User: Which surface of the putative LysR-type transcriptional regulator from Shigella does this antibody Fv cover?

Target: MLNSWPLAKDLQVLVEIVHSGSFSAAAATLGQTPAFVTKRIQILENTLATTLLNRSARGVVLTESGQRCYEHALEILTQYQRLVDDVTQIKRARRG

Starting Fv: VH: EVQLVESGGGLVQPGRSLTLSCGASGFKFSNYEMHWVRQAPGKGLEWVSGIRPLGNNKGYADSVKGRFIISRDNAKNSLYLHMRSLTAEDTALYYCAKRNDARDIGAKGMDYWGQGTLVTVSS VL: QSVLTQPPSVSAAPGQKVAISCSGSTSNIGGNFVSWYQQFPGTAPKLLLYDNKPSNSGIPDRFSGSKSGTSATLGITGLQTGDEAVYFCSTRDRSVVRVLFGGGTKLTVL

Computed backbone of the complex, before any changes:
């Protein structure tokens, strides 16, 4: 059951954790603290009612749900980029 | 099976432009950070450029900044390197490389490489 | 630009062990994983290690990695003549997408 949709910003946080390879590296890239990044992931996991990342002494691994969430997040963020590009391209269409 | 196939190399004169392509198969291309790495004859590996899955973050070696442009077309499973103002120092075998599986997020490395495409810049 | 420094060559007899060093800085090795690559003549590089973990189950246990401060080391024990190759270290710089390679170390097994 979804009371609200996952926030695009929280999907961006998940994607950055995956790309940067750690919570601390993602925080640095985002200009935020590791605590902030952890909290946004907790909120995302609560929204989706599932665990997306497993932390262990061996490192951080996406769960099966986490992998699916990551793949969907990339598609959603791709559409956000297309929205921005399409809207700004309309403003420039007559220049060529 | 993961495959990366580079093309577009050849002999070009200094100052000219050339576009390299890398066709990808056997994995979901749109999920992975991709890189170009070059190796001059008898020399070591030099990272050239990289691009994140969304195409919104790119990196370039200082030696190619302002001259090379990396891009990707996720719909065509293709990676590109547009090279301008080529010099003899750009002569190398150019590899396309994929960064590792997203599941183990801490394990970062280029786990699959193509066989390379040779660029020779000579008058 | 930041560089990763490796010895140009190392050698040892079959059955012995070697260590290949990779020296960097706080902005690269000091804060990031180090990867190791093996390259035989005429072939593409092959990823051996993610930091201290093998890249796949085909990598022999005699290849190991370690990191201390701003330096990393590839250890190879039980050397075989088939281990003759060039070995590269690699890591990210603190920048978002920048990657660094060491100059490579040629291993000769005498």
């Amino acid at each position: 059951m979804l009371n609200s949709w996952p926030l695009a910003k929280d999907l961006q946080v998940l994607v950055e954790i995956v790309h940067s390879g750690s919570f601390s590296a993602a925080a640095a890239t985002l200009g935020q603290t590791p605590a902030f990044v952890t909290k946004r992931i907790q909120i995302l996991e609560n929204t989706l009612a599932t665990t997306l990342l497993n932390r262990s002494a061996r490192g951080v691994v996406l769960t099966e749900s986490g992998q699916r969430c990551y793949e969907h997040a990339l598609e959603i963020l791709t559409q956000y980029q297309r929205l921005v590009d399409d809207v700004t391209q309309i403003k420039r269409a007559r220049r060529g | 099976e993961v495959q990366l196939v580079e093309s577009g190399g050849g002999l070009v004169q200094p100052g000219r432009s050339l576009t390299l392509s890398c066709g990808a198969s056997g994995f979901k291309f749109s999920n992975y950070e991709m890189h170009w790495v070059r190796q001059a004859p008898g020399k070591g590996l030099e990272w050239v450029s990289g691009i994140r899955p969304l195409g919104n973050n790119k990196g370039y070696a200082d030696s190619v900044k302002g001259r090379f442009i990396i891009s990707r077309d996720n719909a065509k499973n293709s990676l590109y390197l547009h090279m301008r103002s080529l010099t003899a120092e750009d002569t190398a075998l150019y590899y396309c490389a994929k960064r590792n599986d997203a599941r183990d997020i801490g394990a970062k490395g280029m786990d699959y490489w193509g066989q390379g495409t040779l660029v020779t810049v000579s008058s | 630009q930041s560089v990763l420094t490796q010895p140009p060559s190392v050698s040892a007899a079959p059955g012995q062990k070697v260590a290949i060093s990779c020296s960097g800085s706080t902005s690269n090795i000091g804060g990031n994983f180090v990867s190791w690559y093996q390259q035989f003549p005429g072939t593409a590089p092959k990823l051996l290690l993610y930091d201290n973990k093998p890249s796949n189950s085909g990598i022999p246990d005699r290849f190991s990695g370690s990191k201390s401060g701003t330096s990393a080391t590839l250890g190879i024990t039980g050397l075989q003549t088939g281990d003759e190759a060039v070995y590269f270290c690699s890591t990210r710089d603190r920048s978002v997408v920048r990657v660094l390679f060491g100059g490579g170390t040629k291993l000769t097994v005498l």

Expert: It covers the target's helical stretches around His19 and Leu74, plus the strand containing Val60 and Leu62. All structures and binding effects here are predictions from computer models, not measurements. Numbering runs sequentially along each chain, rather than by an antibody scheme.

User: The starting design is the incumbent. Is VH p.Leu54Thr with VH p.Arg99Ile an improvement?

Expert: No, it's predicted to be a large step backward. In the incumbent, VH Leu54 rests against target Leu74, Leu77 and Thr78, and VH Arg99 hydrogen-bonds to the target's His19 backbone. Threonine is shorter and isoleucine cannot donate that bond, but the variant has no reliable pose, and either could be responsible.

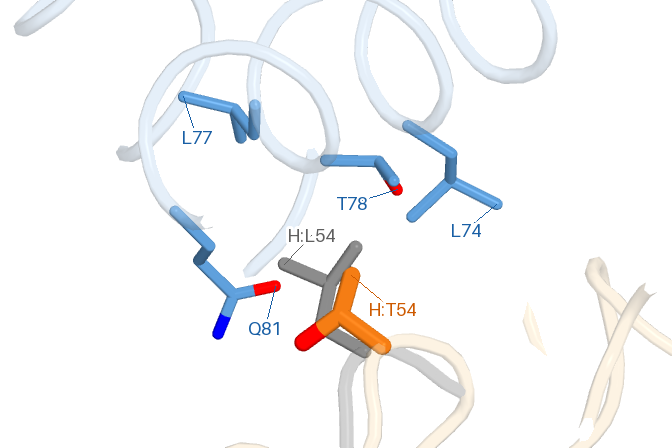
VH p.Leu54Thr overlaid on the incumbent's pose near target Leu74, Leu77 and Thr78, with the old side chain gray, the new orange and target residues blue. These views use one predicted model apiece and draw its polar contacts as dashes; the discussion ignores those that don't recur across predictions.

User: How does VH p.Pro53Ala with VH p.Ile105Phe stack up?

Expert: Far behind, by prediction. VH Pro53 touches target His19 and Leu74, while VH Ile105 nestles among target Ile17, Val18, Gly21, Val60 and Leu62. The variant finds no convincing placement. Alanine may loosen CDR-H2, or phenylalanine may overfill the pocket.

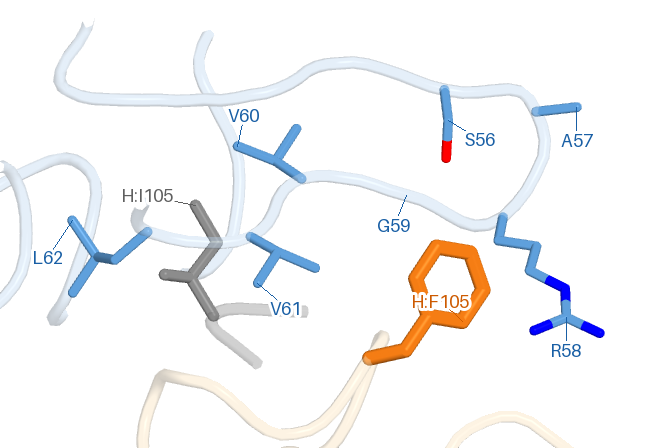
VH p.Ile105Phe overlaid on the incumbent's pose, with target Val60 and Leu62.

User: What is the expected outcome of VH p.Asn31Asp?

Expert: Binding is likely much impaired. VH Asn31 lies against target Leu74, and with aspartate no dependable pose emerges. A charge may be unwelcome beside that leucine and the target's acidic Glu71.

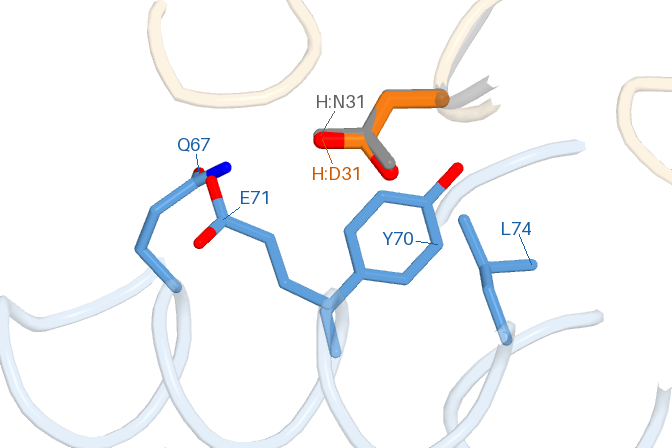
VH p.Asn31Asp overlaid on the incumbent's pose, with target Tyr70, Glu71 and Leu74.

User: Does VH p.Ile105Val improve on the incumbent?

Expert: No, it's a predicted step backward. Valine keeps the backbone hydrogen bond with target Val60 and most of the packing, but no longer reaches target Leu62. Isoleucine's extra carbon appears to fill useful space.

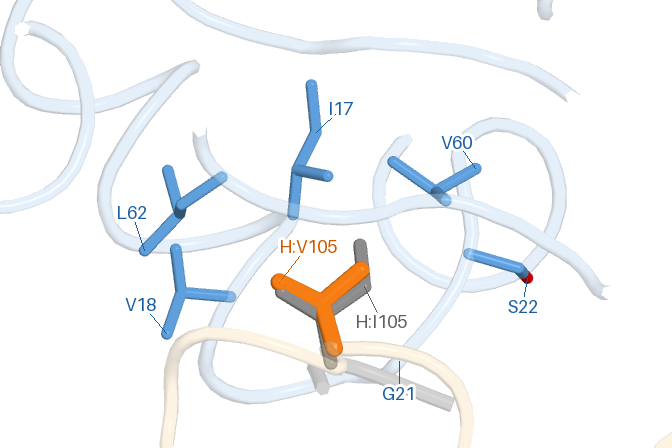
VH p.Ile105Val with target Ile17, Val18, Val60 and Leu62.

User: Where does VH p.Asp101Leu stand?

Expert: Ahead in predicted binding, so it becomes the incumbent. The CDR-H3 aspartate has no lasting target contact, whereas leucine lies against target Tyr70, and VH Arg103 gains contact with target Glu64. A nonpolar side chain plausibly suits the aromatic ring better than a carboxylate does.

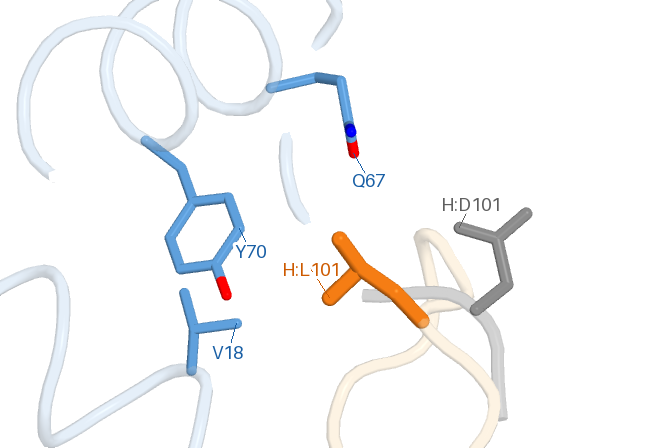
VH p.Asp101Leu with target Val18, Gln67 and Tyr70.

User: What should I expect from VH p.Leu54Tyr with VH p.Lys108His?

Expert: Likely much weaker binding than the new incumbent. Tyrosine keeps target Leu74 but loses Leu77 and Thr78. Histidine gives up the hydrogen bonds from VH Lys108 to the target's Val18 and His19 backbone, perhaps for lack of reach. Either loss could matter.

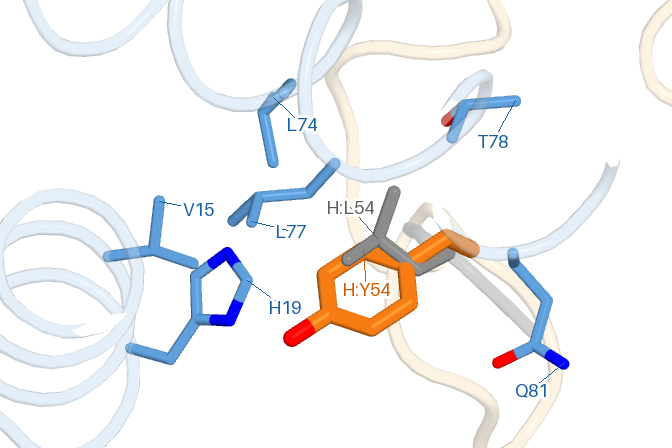
VH p.Leu54Tyr with target Leu74, Leu77 and Thr78.

User: Is VL p.Arg94Gly an improvement?

Expert: No, it's predicted to be on par, and the incumbent stays. Neither residue engages the target consistently from this CDR-L3 position, which probably explains the tolerance.

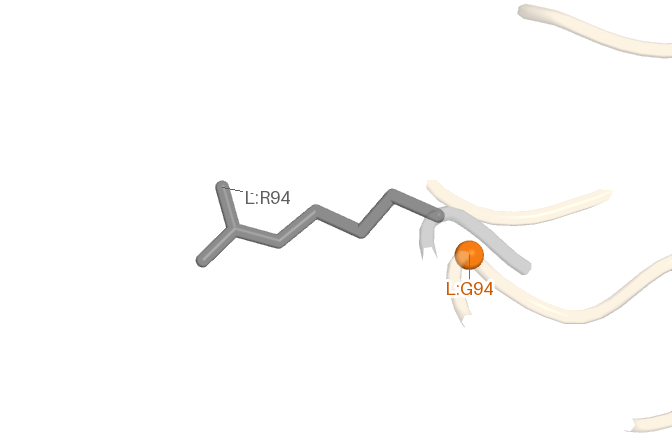
VL p.Arg94Gly, with no target residue near enough to draw.

User: How does VH p.Asn31Arg with VH p.Ala102Pro compare?

Expert: It is modelled far behind, without a trustworthy pose. In the incumbent, VH Asn31 touches target Leu74 and makes a backbone hydrogen bond to target Tyr70, while VH Ala102 has no stable contact. Arginine might crowd the helix, or proline might distort CDR-H3.

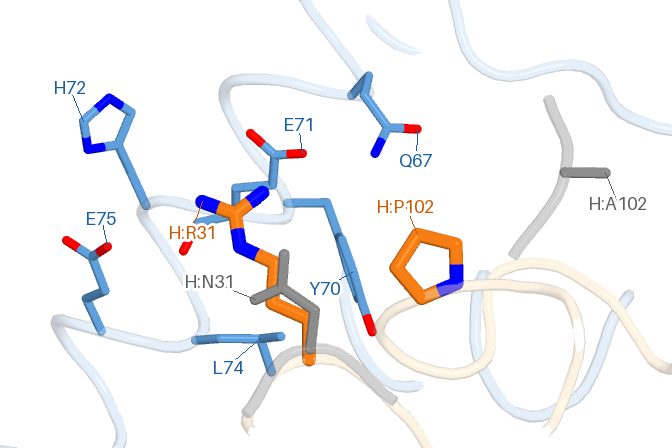
VH p.Asn31Arg and VH p.Ala102Pro overlaid on the incumbent's pose, with target Tyr70, Glu71 and Leu74.

User: What's the forecast for VH p.Leu54Asn with VH p.Lys108Asn?

Expert: Binding is likely much impaired. Neither asparagine holds on to the target, so the leucine's packing and the lysine's hydrogen bonds both disappear. VH Arg52 gains a hydrogen bond to target Ser20, and VL Phe33 meets target Arg58, apparently without compensating.

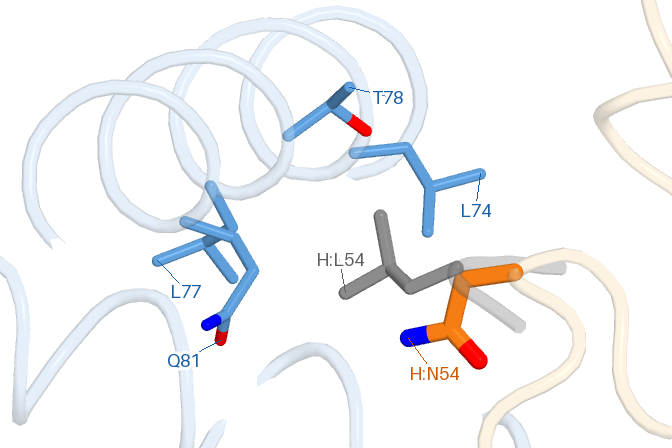
VH p.Leu54Asn with target Leu74, Leu77 and Thr78.

User: Does VH p.Asp104Asn with VL p.Arg94Gly beat the incumbent?

Expert: No, the prediction is on par, so neither is kept. VH Asp104 only grazes target Val60 and Val61, and asparagine brushes those and Arg58. The glycine again stays clear, while VH Arg103 loses target Glu64. The aspartate's charge seems dispensable.

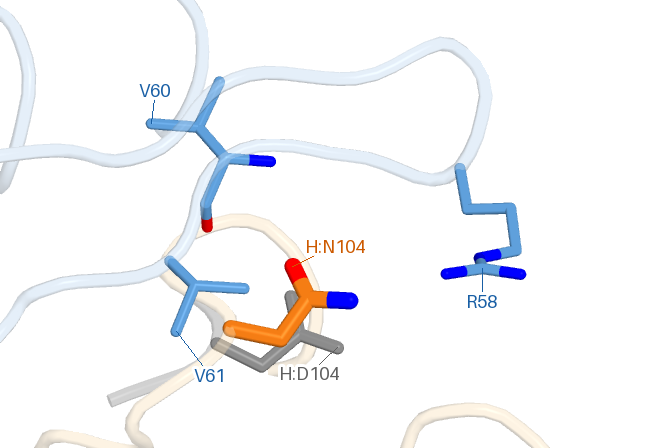
VH p.Asp104Asn with target Arg58, Val60 and Val61.

User: How does VH p.Leu54Asp fare in this round?

Expert: It falls behind in predicted binding. Aspartate abandons the target's Leu74, Leu77 and Thr78 patch, and VH Asn31 loses its contacts too, although VH Arg52 gains a hydrogen bond to target His19. This isolated mutation suggests the patch needs a hydrophobic partner.

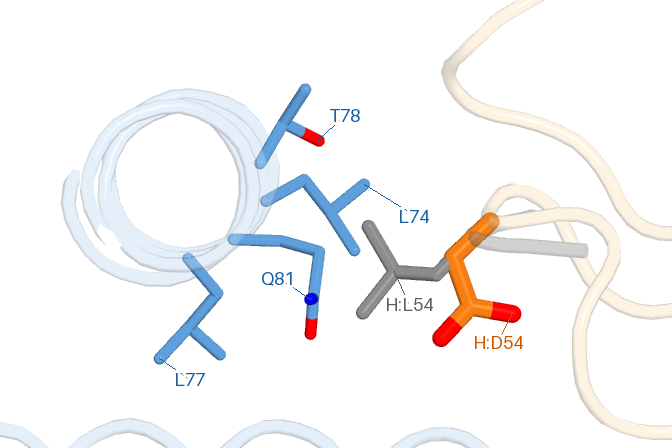
VH p.Leu54Asp with target Leu74, Leu77 and Thr78.

User: And the expected outcome of VH p.Leu54Lys?

Expert: Likely much impaired. Lysine retains only target Thr78, and VH Asn31 loses its bond to target Tyr70, though VH Arg52 and Arg99 gain hydrogen bonds to target His19. Neither charge seems to replace leucine's fit, but the contacts don't explain why lysine fares worse than aspartate.

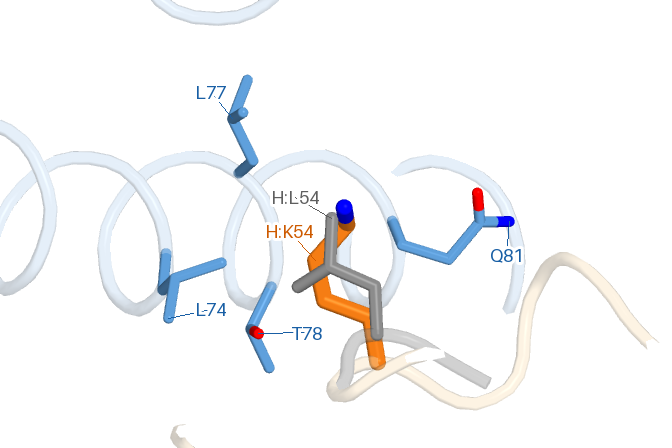
VH p.Leu54Lys with target Leu74, Leu77 and Thr78.

User: Is VL p.Arg92Gln an improvement?

Expert: No, it's a predicted step backward. The arginine skims target His19 and glutamine loses that touch, while VL Ser95 gains a backbone hydrogen bond to target Thr29. Such small changes don't clearly account for the decline.

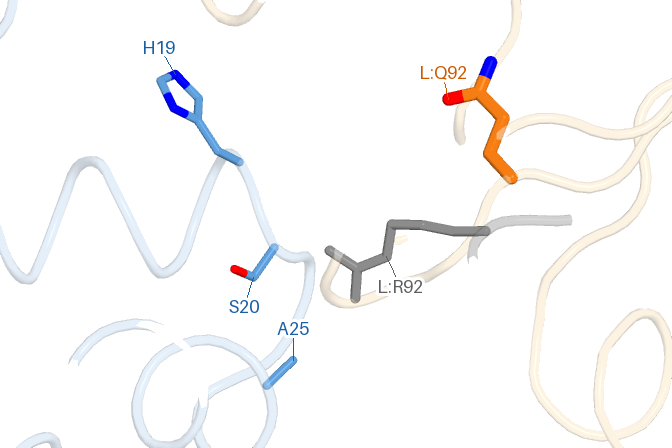
VL p.Arg92Gln with target His19, Ser20 and Ala25.

User: How does VH p.Arg103Phe stack up?

Expert: Far behind in the predictions, with no credible pose. VH Arg103 pairs backbone to backbone with target Leu62 and lies against Leu62 and Glu64. A rigid, uncharged ring may fit poorly where a flexible cation approaches glutamate.

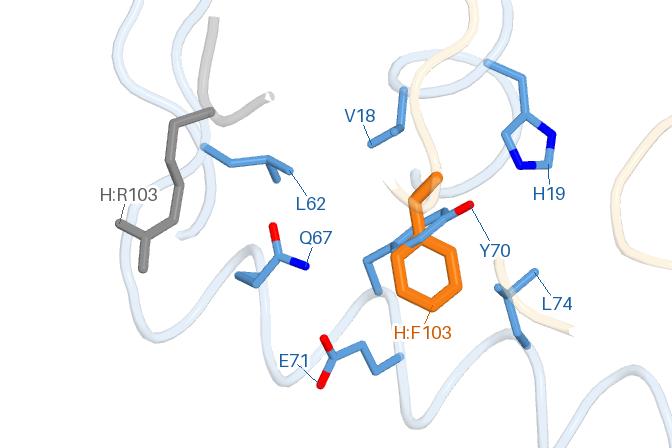
VH p.Arg103Phe overlaid on the incumbent's pose, with target Leu62, Gln67 and Tyr70.

User: What is expected of VH p.Pro53Met?

Expert: Likely much weaker binding. Methionine still touches target His19 and Leu74, and His19 even gains contacts with VH Arg52 and VL Val96. However, VH Leu54 loses target Leu74 and Leu77, and VH Asn31 its bond to target Tyr70. Proline probably shapes the loop so that its neighbours can pack.

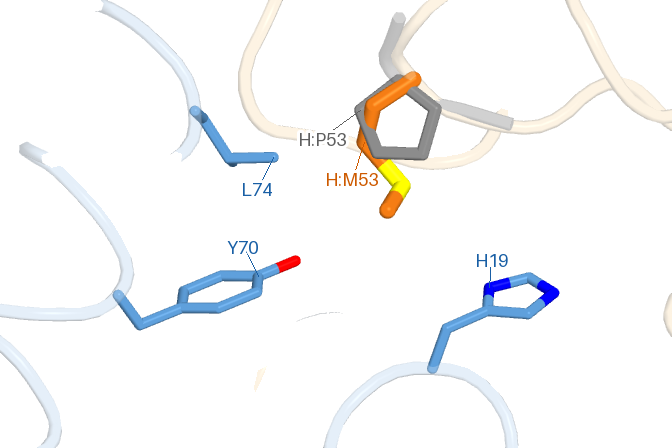
VH p.Pro53Met with target His19, Tyr70 and Leu74.

User: Does VH p.Asn57Lys with VL p.Phe33Tyr improve on the incumbent?

Expert: Yes, it's a predicted improvement, and both are kept. Neither original residue has a persistent contact. Now the CDR-H2 lysine reaches target Thr29, and the CDR-L1 tyrosine hydrogen-bonds to the target's Arg58 backbone, presumably through its added hydroxyl. Neither mutation can take the credit alone.

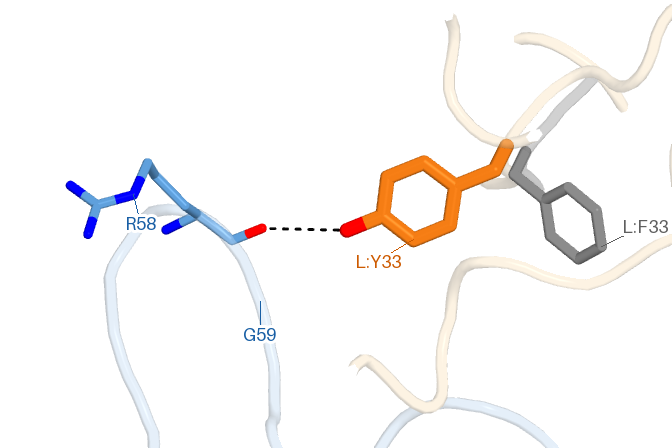
VL p.Phe33Tyr with target Arg58 and Gly59.

User: Which design is best overall?

Expert: The one carrying VH p.Asp101Leu, VH p.Asn57Lys and VL p.Phe33Tyr. It is predicted to bind better than the start, with moderate confidence in its modelled interface.

Final Fv: VH: EVQLVESGGGLVQPGRSLTLSCGASGFKFSNYEMHWVRQAPGKGLEWVSGIRPLGNKKGYADSVKGRFIISRDNAKNSLYLHMRSLTAEDTALYYCAKRNLARDIGAKGMDYWGQGTLVTVSS VL: QSVLTQPPSVSAAPGQKVAISCSGSTSNIGGNYVSWYQQFPGTAPKLLLYDNKPSNSGIPDRFSGSKSGTSATLGITGLQTGDEAVYFCSTRDRSVVRVLFGGGTKLTVL

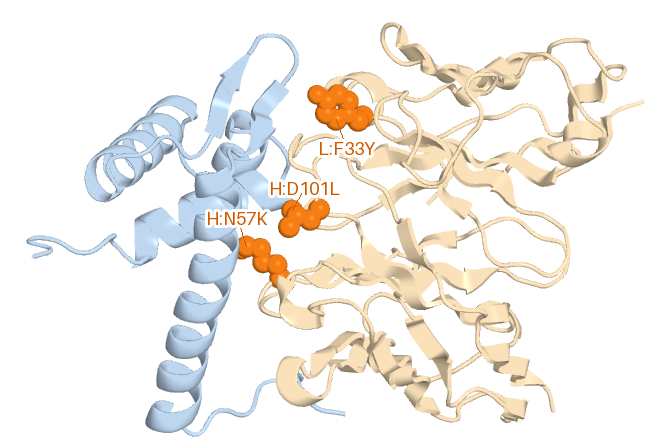
The final complex, with the target pale blue, the binder pale orange and side chains changed from the start as orange spheres.

User: So what does this target want from a binder?

Expert: The predictions favor well-fitted hydrophobic side chains: VH Ile105 in the pocket between target Val18 and Leu62, VH Leu54 on the Leu74 helix beside VH Pro53, and VH Leu101 against target Tyr70. They also favor neutral Asn31 and long, basic Arg103 in VH, and Arg92 in VL.

Around that core, VH Arg99 and Lys108 donate hydrogen bonds to the target backbone, and VH Lys28 and Arg52 form salt bridges with target Glu75 and Glu16, though none is varied alone. The modelled gains come from giving idle positions new contacts, including VH Lys57 and VL Tyr33 as a pair. In VH, avoid charge at 54, aspartate at 31, a shorter side chain at 105, phenylalanine at 103 and replacing the proline at 53.